# Mutating an antibody Fv against a B12-binding domain protein

How can an antibody hold a surface on which charged and nonpolar side chains lie side by side? The target is a B12-binding domain-containing protein from Methanosarcinaceae, possibly a single domain of it. The site spans helices and adjoining loops, where acidic and basic groups that prefer water are interspersed with leucine, isoleucine and proline. Every structure and binding effect described here is computed, not measured.

Target sequence: MSKEEMLKELSDAVISCKKDAVIAAVEKARSEGIPPAEIIEKGLAAGMNEVGILFERGKLFLPHVMMAAGAMEAGVNLLEADLPKDSVSKKLGVIVNGTV

Starting Fv: VH: QVQLQQSDAELVKPGASVKISCKASGYTFTWFLMHWAKQKPEQGLEWIGYIYPLNGETKYNEKFKGKATLTADKSSSTAYMQLNSLTSEDSAVYFCKRGAFRHWGQGTTLTVSS VL: DIQMTQSPASLSVSVGETVTITCRASENIDDNLAWYQQKQGKSPQLLVYAADNLADGVPSRFSGSGSGTQYSLKINSLQSEDFGSYYCQHYGGGPLTFGGGTRLEIK

Computed backbone of the complex, before any changes:
Amino acid sequence: MSKEEMLKELSDAVISCKKDAVIAAVEKARSEGIPPAEIIEKGLAAGMNEVGILFERGKLFLPHVMMAAGAMEAGVNLLEADLPKDSVSKKLGVIVNGTV
Amino acid sequence: QVQLQQSDAELVKPGASVKISCKASGYTFTWFLMHWAKQKPEQGLEWIGYIYPLNGETKYNEKFKGKATLTADKSSSTAYMQLNSLTSEDSAVYFCKRGAFRHWGQGTTLTVSS
Amino acid sequence: DIQMTQSPASLSVSVGETVTITCRASENIDDNLAWYQQKQGKSPQLLVYAADNLADGVPSRFSGSGSGTQYSLKINSLQSEDFGSYYCQHYGGGPLTFGGGTRLEIK
């Protein structure tokens, strides 16, 4: 599976609000050695940005946005397991503030 | 693919020191913690500590402070664990592992024999 | 420090039986739990991560469950290749903590 396909899988999983799908997609990308920053920015955050666009257009509502954010957070927790405490939280704080 | 190749088994005398290596390939060495674990024969696994190869940050299980020293060489993508003042209680298989779960080295058997 | 209490320490069972191994954490670990199988002389092999996510290539007769402080690994219709040792592992705070292990033996 290509890097681009794995990044799309990450974004699609966030859009679908499927926590287990996000966890599986993050683990796959992580185990293949994709940089944590790319997993976050080009996979998870890209998906969350699409959720935001759909919400703005009235295609999704606040419960969906909250569920998508929760699914994204579950995936980020896996990335934190590989790094010193707070390393991923700092990057996530920047992305979440910019997305929503 | 991710590989962690550990150095060969060691047979040493009490009081000596040993340095076990773990050469990483198939991923960016500086992106992930490198953990070390001990397993005595027919016993469970004990976490020794980690090193973050990017900046050299370490954290140790209190039980292994003074016993184990973790280092990493970014240029060779190799992590090291030095064990000092060896006793028979240090006889075990030692593993390196990338990140919190999944990728393990093959193990290095240390035998401390009088 | 988080303590992981794994039970039972050993089981003697027959092929075809269903086995459940449990792991109790001293505090909530938020599903940051993996299960491993270890054959004698080999490194641990991942079965389950994030409490209930089956690793790629692991047979579907394995499943993980639980939340908070209580977690389980279930093996349905035990096969001869499933005998060995099993460990739970917590990973959510930087340090790793392992359960004491379960030795699964042929009856």

Numbering runs sequentially along each chain. Antibody residues are marked VH or VL, and unmarked residues belong to the target. Each mutant is made from, and compared with, the parent, meaning the best design up to that point.

In the starting model, VH CDR-H1 and CDR-H2 cover P35, P36 and the stretch from D82 to P84. CDR-H3 reaches E27, R30, L78, A81 and D82, while VL lies against I23, E27 and A81.

## 1. VH F32→W + VL N53→F

Consider VH F32→W + VL N53→F, which tends to improve predicted binding. In CDR-H1, VH F32 packs only against D82, whereas the larger indole also reaches R30, G33, P35 and P36. In CDR-L2, VL N53 grazes D20 and I23, and phenylalanine settles against both.

Each mutation plausibly buries more surface, although their shares cannot be separated here. VH R102 loses its packing against E27. Both mutations pass into the new parent.

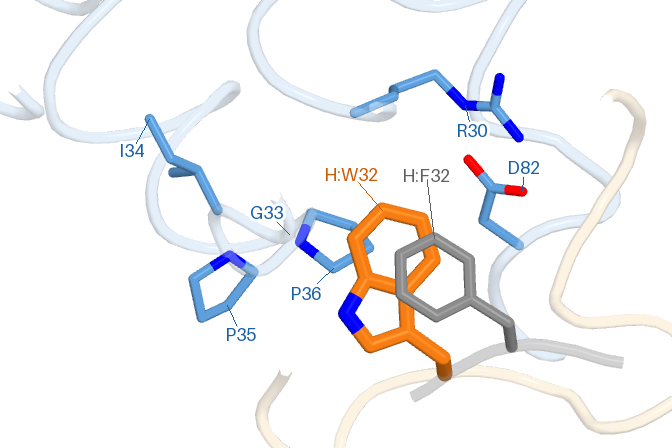
VH F32→W beside R30, G33, I34, P35, P36 and D82, with the old side chain gray, the new one orange and target residues blue. These views use one predicted model apiece and draw its polar contacts as dashes; only those that persist from model to model count as bonds in the text.

## 2. VH Y52→L

It would seem that VH Y52→L leaves predicted affinity much lower. The CDR-H2 tyrosine lies against L83 and P84 in a target loop, but leucine keeps only P84. VH Y50 gains contact with P84, and VL Y49 loses L78. A short, branched side chain probably cannot cover this patch as a flat ring does. The tyrosine stays.

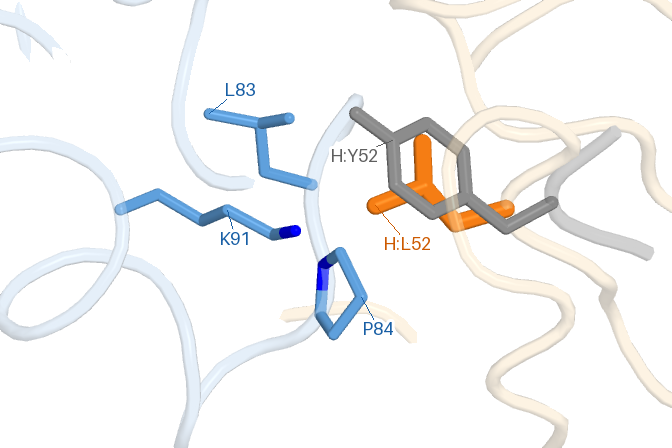
VH Y52→L near target L83, P84 and K91.

## 3. VH W32→D + VH G99→M

VH W32→D + VH G99→M probably impairs binding severely, according to the prediction. The mutant has no reliable docked structure. Aspartate would replace the indole's broad contact with a negative charge near D82. Methionine would add bulk in CDR-H3, where glycine only brushes R30, A81 and D82. Either could be responsible, and neither is kept.

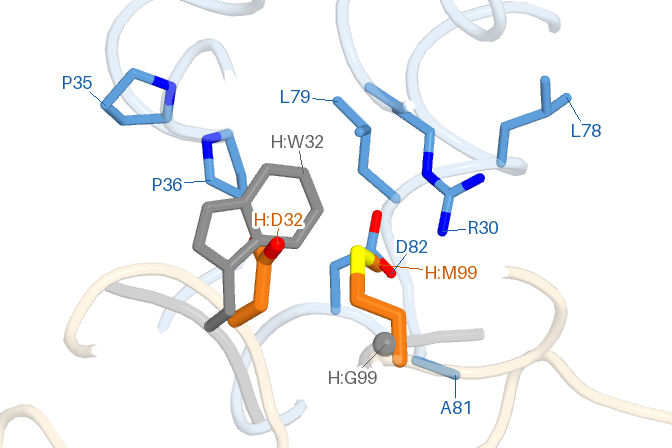
VH W32→D + VH G99→M laid onto the earlier design's pose, near R30, P35, P36, L78, A81 and D82.

## 4. VH W32→H + VH A100→N

VH W32→H + VH A100→N is expected to weaken binding greatly. The model cannot place this Fv with confidence. Histidine offers a smaller, more polar ring to the surface between R30, P36 and D82. Asparagine enlarges a CDR-H3 residue that rests on A81 and hydrogen-bonds to D82 through its backbone. Lost packing and crowding are both plausible, and the parent stands.

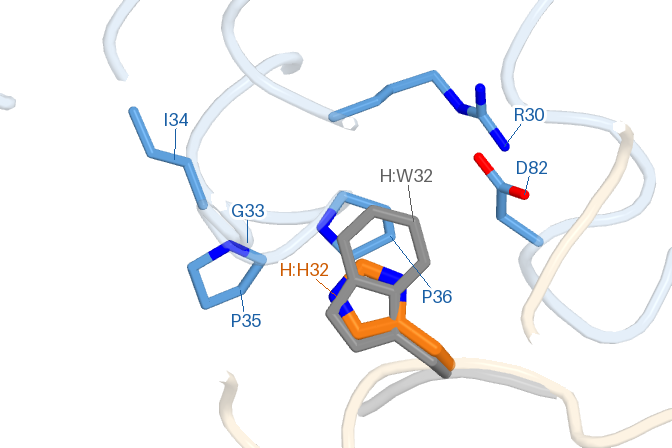
VH W32→H laid onto the earlier design's pose, among R30, G33, I34, P35, P36 and D82.

## 5. VH W32→Y

Against the parent, VH W32→Y is predicted to be weaker. Tyrosine retains P36 and D82 but gives up R30, G33 and P35. Aromatic character alone thus seems insufficient, and the breadth of the fused indole is the likely advantage. Tryptophan is retained.

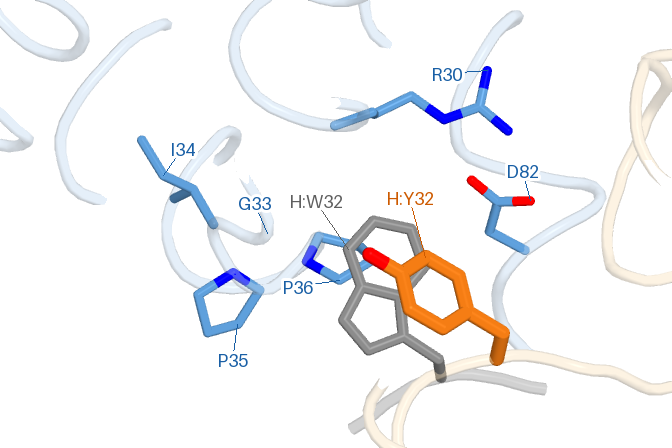
VH W32→Y with target R30, G33, I34, P35, P36 and D82.

## 6. VH G26→A + VL G92→K

VH G26→A + VL G92→K, when compared with the parent, produces tighter modelled binding. VH position 26, in CDR-H1, only skims target E32 before and after. In CDR-L3, VL G92 makes a glancing contact with E80, and the lysine has no persistent partner.

The contacts do not explain the gain. Replacing glycine can stiffen a loop, and a positive charge may suit an acidic surface, but both ideas are conjecture. The two mutations are carried forward together.

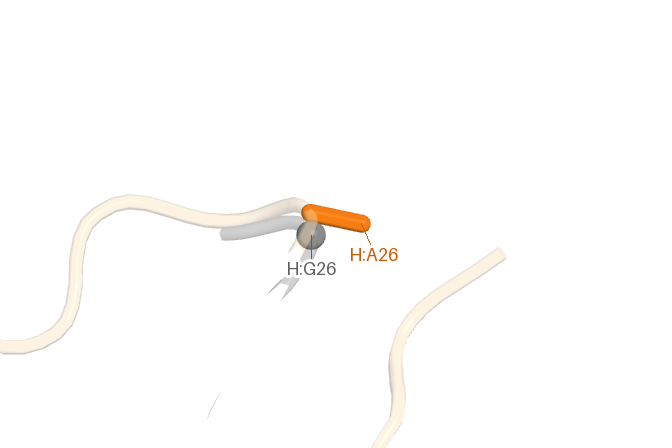
VH G26→A, with no target residue close enough to be drawn.

## 7. VH Y52→E

Consider VH Y52→E, which tends to worsen predicted binding sharply. Glutamate loses L83 and scarcely reaches P84. VH E57 also loses P84, although VL Y91 gains L78. A carboxylate is costly to remove from water and offers little to leucine and proline. As with VH Y52→L, losing the ring appears to uncover the patch. The parent is unchanged.

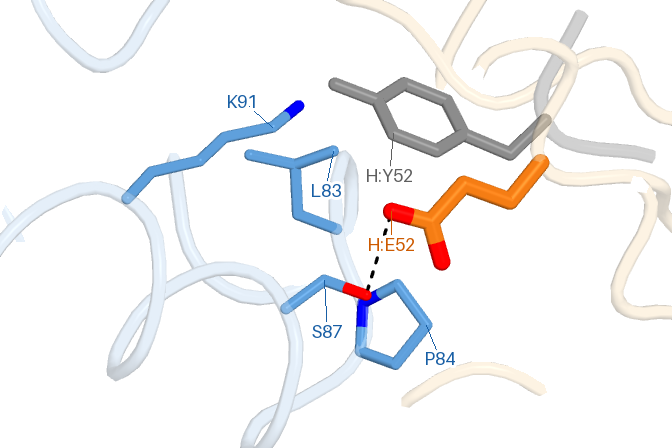
VH Y52→E near target L83, P84, S87 and K91.

## 8. VH L33→Q

It would seem that VH L33→Q leaves computed affinity far lower. No dependable pose emerges. In the parent, this CDR-H1 leucine packs against D82, L83 and P84 and forms a backbone-to-backbone hydrogen bond with D82. Glutamine could make the same bond in principle, so the likelier problem is its polar amide in a largely nonpolar contact. Leucine stays.

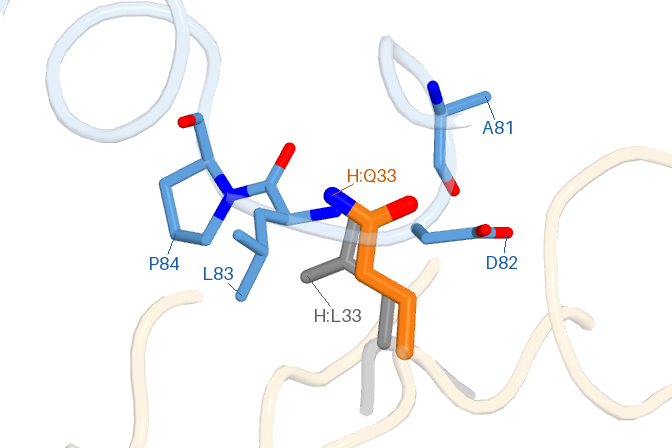
VH L33→Q laid onto the earlier design's pose, beside A81, D82, L83 and P84.

## 9. VH L33→Y + VH G99→R

In the prediction, VH L33→Y + VH G99→R probably impairs binding heavily. The placement of the Fv is uncertain, so no new contacts can be assigned. Tyrosine may be too large for the leucine's seat on D82, L83 and P84. Arginine might pair with D82, but it needs far more room than glycine and would also lie near the positive R30. The effects are inseparable, and both mutations are dropped.

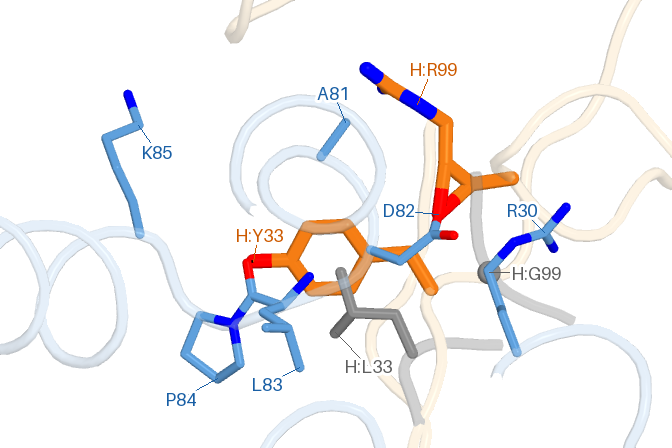
VH L33→Y + VH G99→R with target R30, A81, D82, L83, P84 and K85.

## 10. VH G99→V

VH G99→V is expected to weaken binding drastically. Although glycine barely meets R30, A81 and D82, valine alone is enough to leave the model without a trustworthy pose. The position may lack room for a side chain, or CDR-H3 may need a backbone conformation that favors glycine. Either reading fits the mutants carrying methionine and arginine here. Glycine is kept.

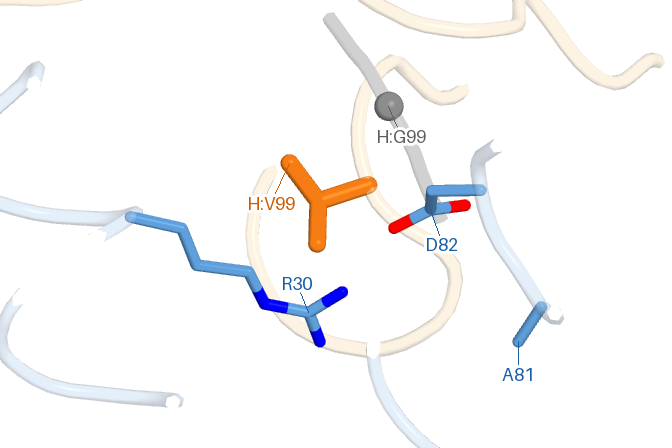
VH G99→V beside target R30, A81 and D82.

## 11. VH Y52→F + VL F53→W

Relative to the parent, VH Y52→F + VL F53→W is computed to be weaker. VH F52 still covers L83 and P84, and VL W53 still covers D20 and I23. VH W31 even gains P36, and VL Y49 gains a hydrogen bond to E27.

These contacts do not account for the decline. The missing hydroxyl or the bulkier indole could be the cause, and neither mutation is adopted.

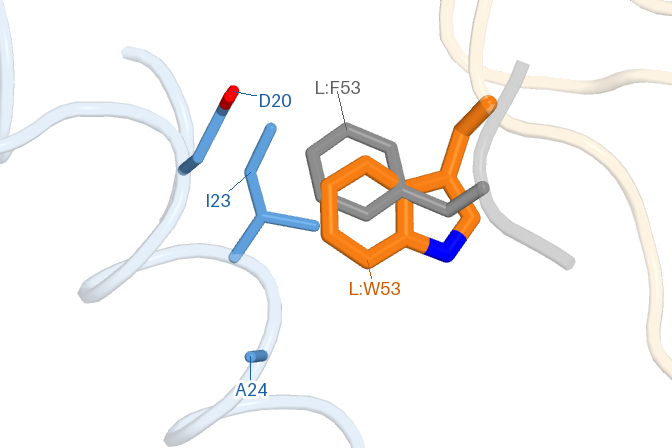
VL F53→W against target D20, I23 and A24.

## 12. VH W32→F

VH W32→F, when compared with the parent, produces looser predicted binding. Phenylalanine keeps G33, P36 and D82 but loses R30, I34 and P35. This reversion isolates one of the first mutant's changes and supports a contribution from the tryptophan itself. Like tyrosine, phenylalanine appears too small to span the surface, so VH W32 remains.

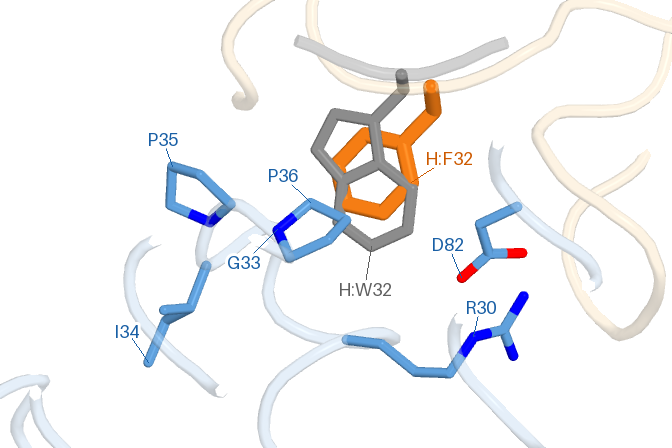
VH W32→F among target R30, G33, I34, P35, P36 and D82.

## 13. VH A26→Y + VH F101→E

Consider VH A26→Y + VH F101→E, which tends to worsen modelled binding greatly. The complex cannot be modelled reliably. VH A26 is peripheral, just brushing target E32. VH F101, in CDR-H3, packs against E27, R30 and L78, and its backbone hydrogen-bonds to R30.

Glutamate would remove that ring and bring a like charge toward E27. This makes it the likelier cause, although the tyrosine cannot be excluded. The parent stands.

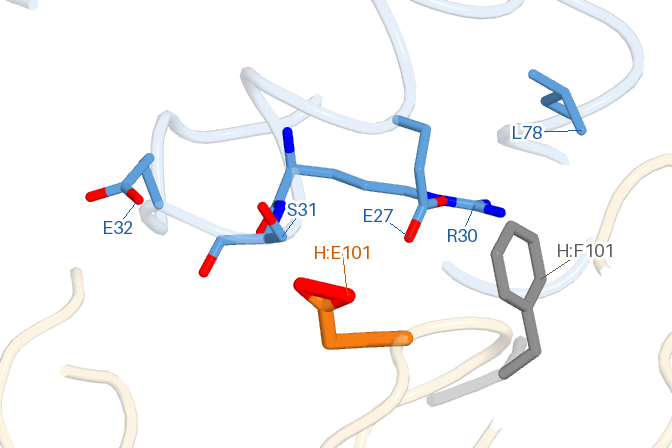
VH F101→E near target E27, R30, S31, E32 and L78.

## 14. VH A100→G

It would seem that VH A100→G leaves predicted affinity higher. Removing the methyl group sacrifices packing on A81 but preserves the backbone hydrogen bond to D82, and VL Y91 gains contact with L78. Glycine may let CDR-H3 settle more comfortably against the target. A tight space would also fit the earlier mutant containing asparagine here, though that carries a second mutation. VH G100 enters the parent.

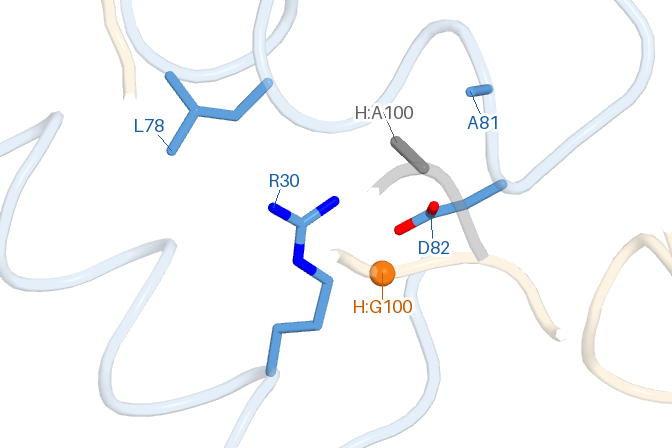
VH A100→G with target R30, L78, A81 and D82.

## 15. VL Y91→E + VL G93→Q

By prediction, VL Y91→E + VL G93→Q probably impairs binding to a large degree. In CDR-L3, VL Y91 packs on N77 and L78, whereas glutamate meets A81 instead. VL G93 hydrogen-bonds to E80 through its backbone, and glutamine makes no lasting contact.

VH F101 also loses its packing on E27, and VL Y49 loses L78, suggesting a disturbance beyond the mutated loop. Neither mutation can be singled out, and neither is kept.

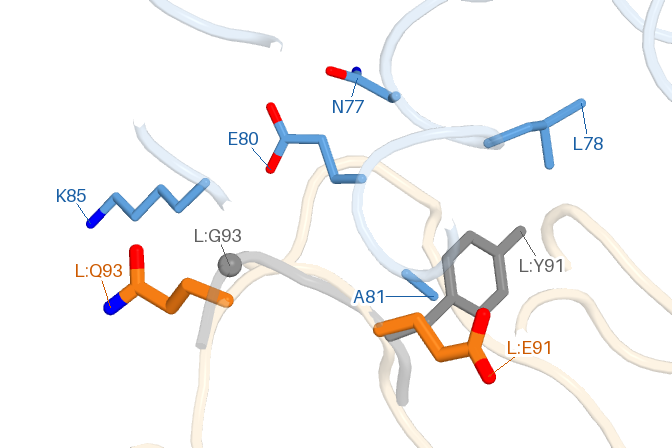
VL Y91→E + VL G93→Q near target N77, L78, E80, A81 and K85.

## 16. VL P95→L

VL P95→L is expected to improve binding. Neither residue makes steady contact with the target, so the interface offers no direct explanation. Proline restricts the backbone, and replacing it may let CDR-L3 adopt a more suitable shape. The leucine is carried forward.

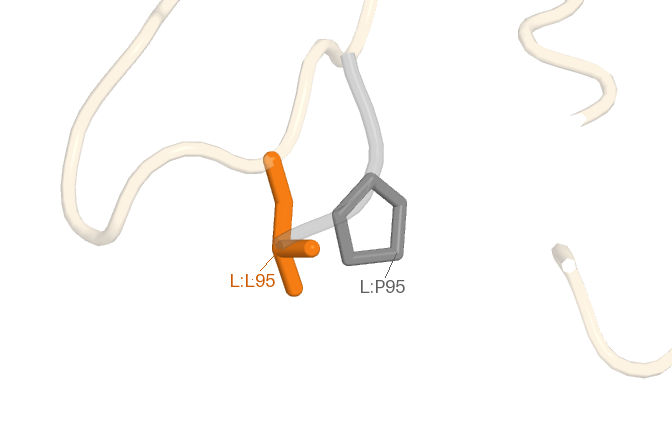
VL P95→L, with no target residue near enough to be drawn.

## 17. VL N32→Y

Set against the parent, VL N32→Y is predicted to be much weaker. The CDR-L1 asparagine packs on N77. Tyrosine keeps that contact, adds a hydrogen bond to N77 and reaches E80, so the contacts leave the loss unexplained. The ring may introduce strain or shield polar groups from water without enough compensation. Asparagine stays.

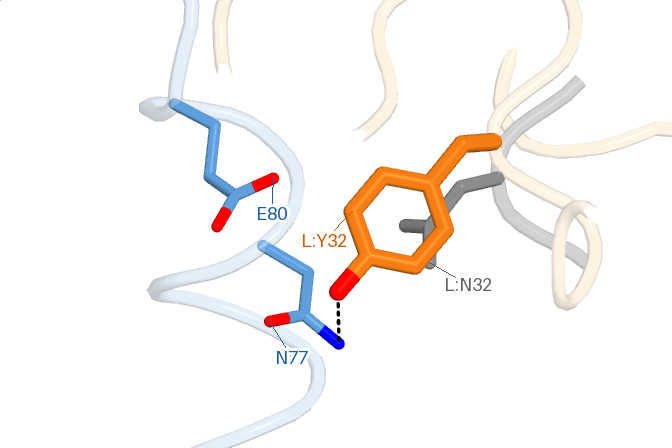
VL N32→Y beside target N77 and E80.

## 18. VH H35→N

VH H35→N, when compared with the parent, produces looser computed binding. The CDR-H1 histidine hydrogen-bonds to the backbone of A81, while asparagine, probably too short, has no stable target contact.

Elsewhere, VH Y27 gains G33, VH W32 gains P35, and VH R98 bonds to the R30 backbone. Meanwhile VL N32 loses N77, VL Y49 loses I23, and VL G93 loses its bond to E80. The Fv seems to tilt toward VH at the expense of VL. Histidine is retained.

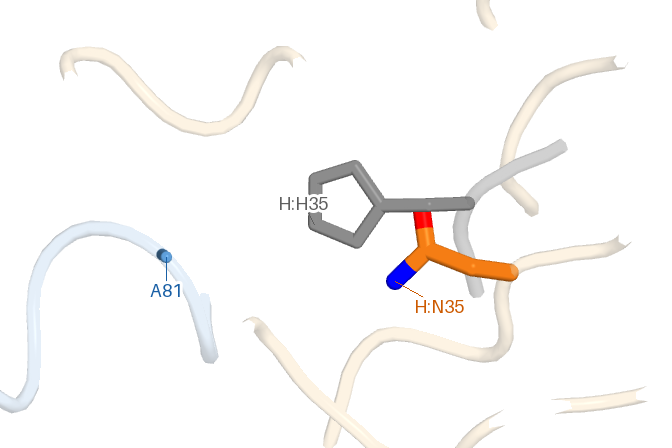
VH H35→N next to target A81.

## The resulting design and the target's preferences

The best design overall is mutant 16, which carries VH G26→A + VH F32→W + VH A100→G + VL N53→F + VL G92→K + VL P95→L. Its interface is modelled with confidence, and its predicted binding is far better than that of the starting Fv.

Final Fv: VH: QVQLQQSDAELVKPGASVKISCKASAYTFTWWLMHWAKQKPEQGLEWIGYIYPLNGETKYNEKFKGKATLTADKSSSTAYMQLNSLTSEDSAVYFCKRGGFRHWGQGTTLTVSS VL: DIQMTQSPASLSVSVGETVTITCRASENIDDNLAWYQQKQGKSPQLLVYAADFLADGVPSRFSGSGSGTQYSLKINSLQSEDFGSYYCQHYKGGLLTFGGGTRLEIK

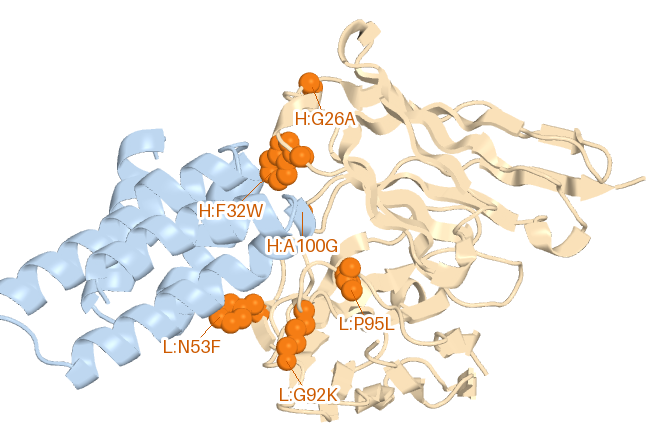
The final complex, with the target pale blue, the Fv pale orange and side chains that differ from the start as orange spheres.

The predictions favor an interface built around the target stretch from A81 to P84. It calls for a nonpolar leucine at VH 33, a ring at VH 52 (tyrosine among those tried), and histidine at VH 35 to reach the A81 backbone. The backbones of VH L33 and VH G100 hydrogen-bond to D82. At VH 32, tryptophan is favored over smaller rings for bridging R30, P36 and D82, and glycine is favored at both VH 99 and VH 100.

On the helices, the favored design places VH F101 against E27, R30 and L78, with VH R102 forming a salt bridge to E27. VL Y49 covers I23, E27 and L78, VL F53 covers D20 and I23, VL N32 and VL Y91 meet N77, and VL G93 bonds to E80. Of these, only VL N32 is tested alone. VL L95 and the pair VH A26 + VL K92 are also favored, for reasons the contacts do not reveal.

The predictions argue against replacing the packing residues with acidic or polar ones, shrinking the rings at VH 32 and VH 52, and adding bulk at VH 99 or VL 32, even where a larger residue makes extra contacts.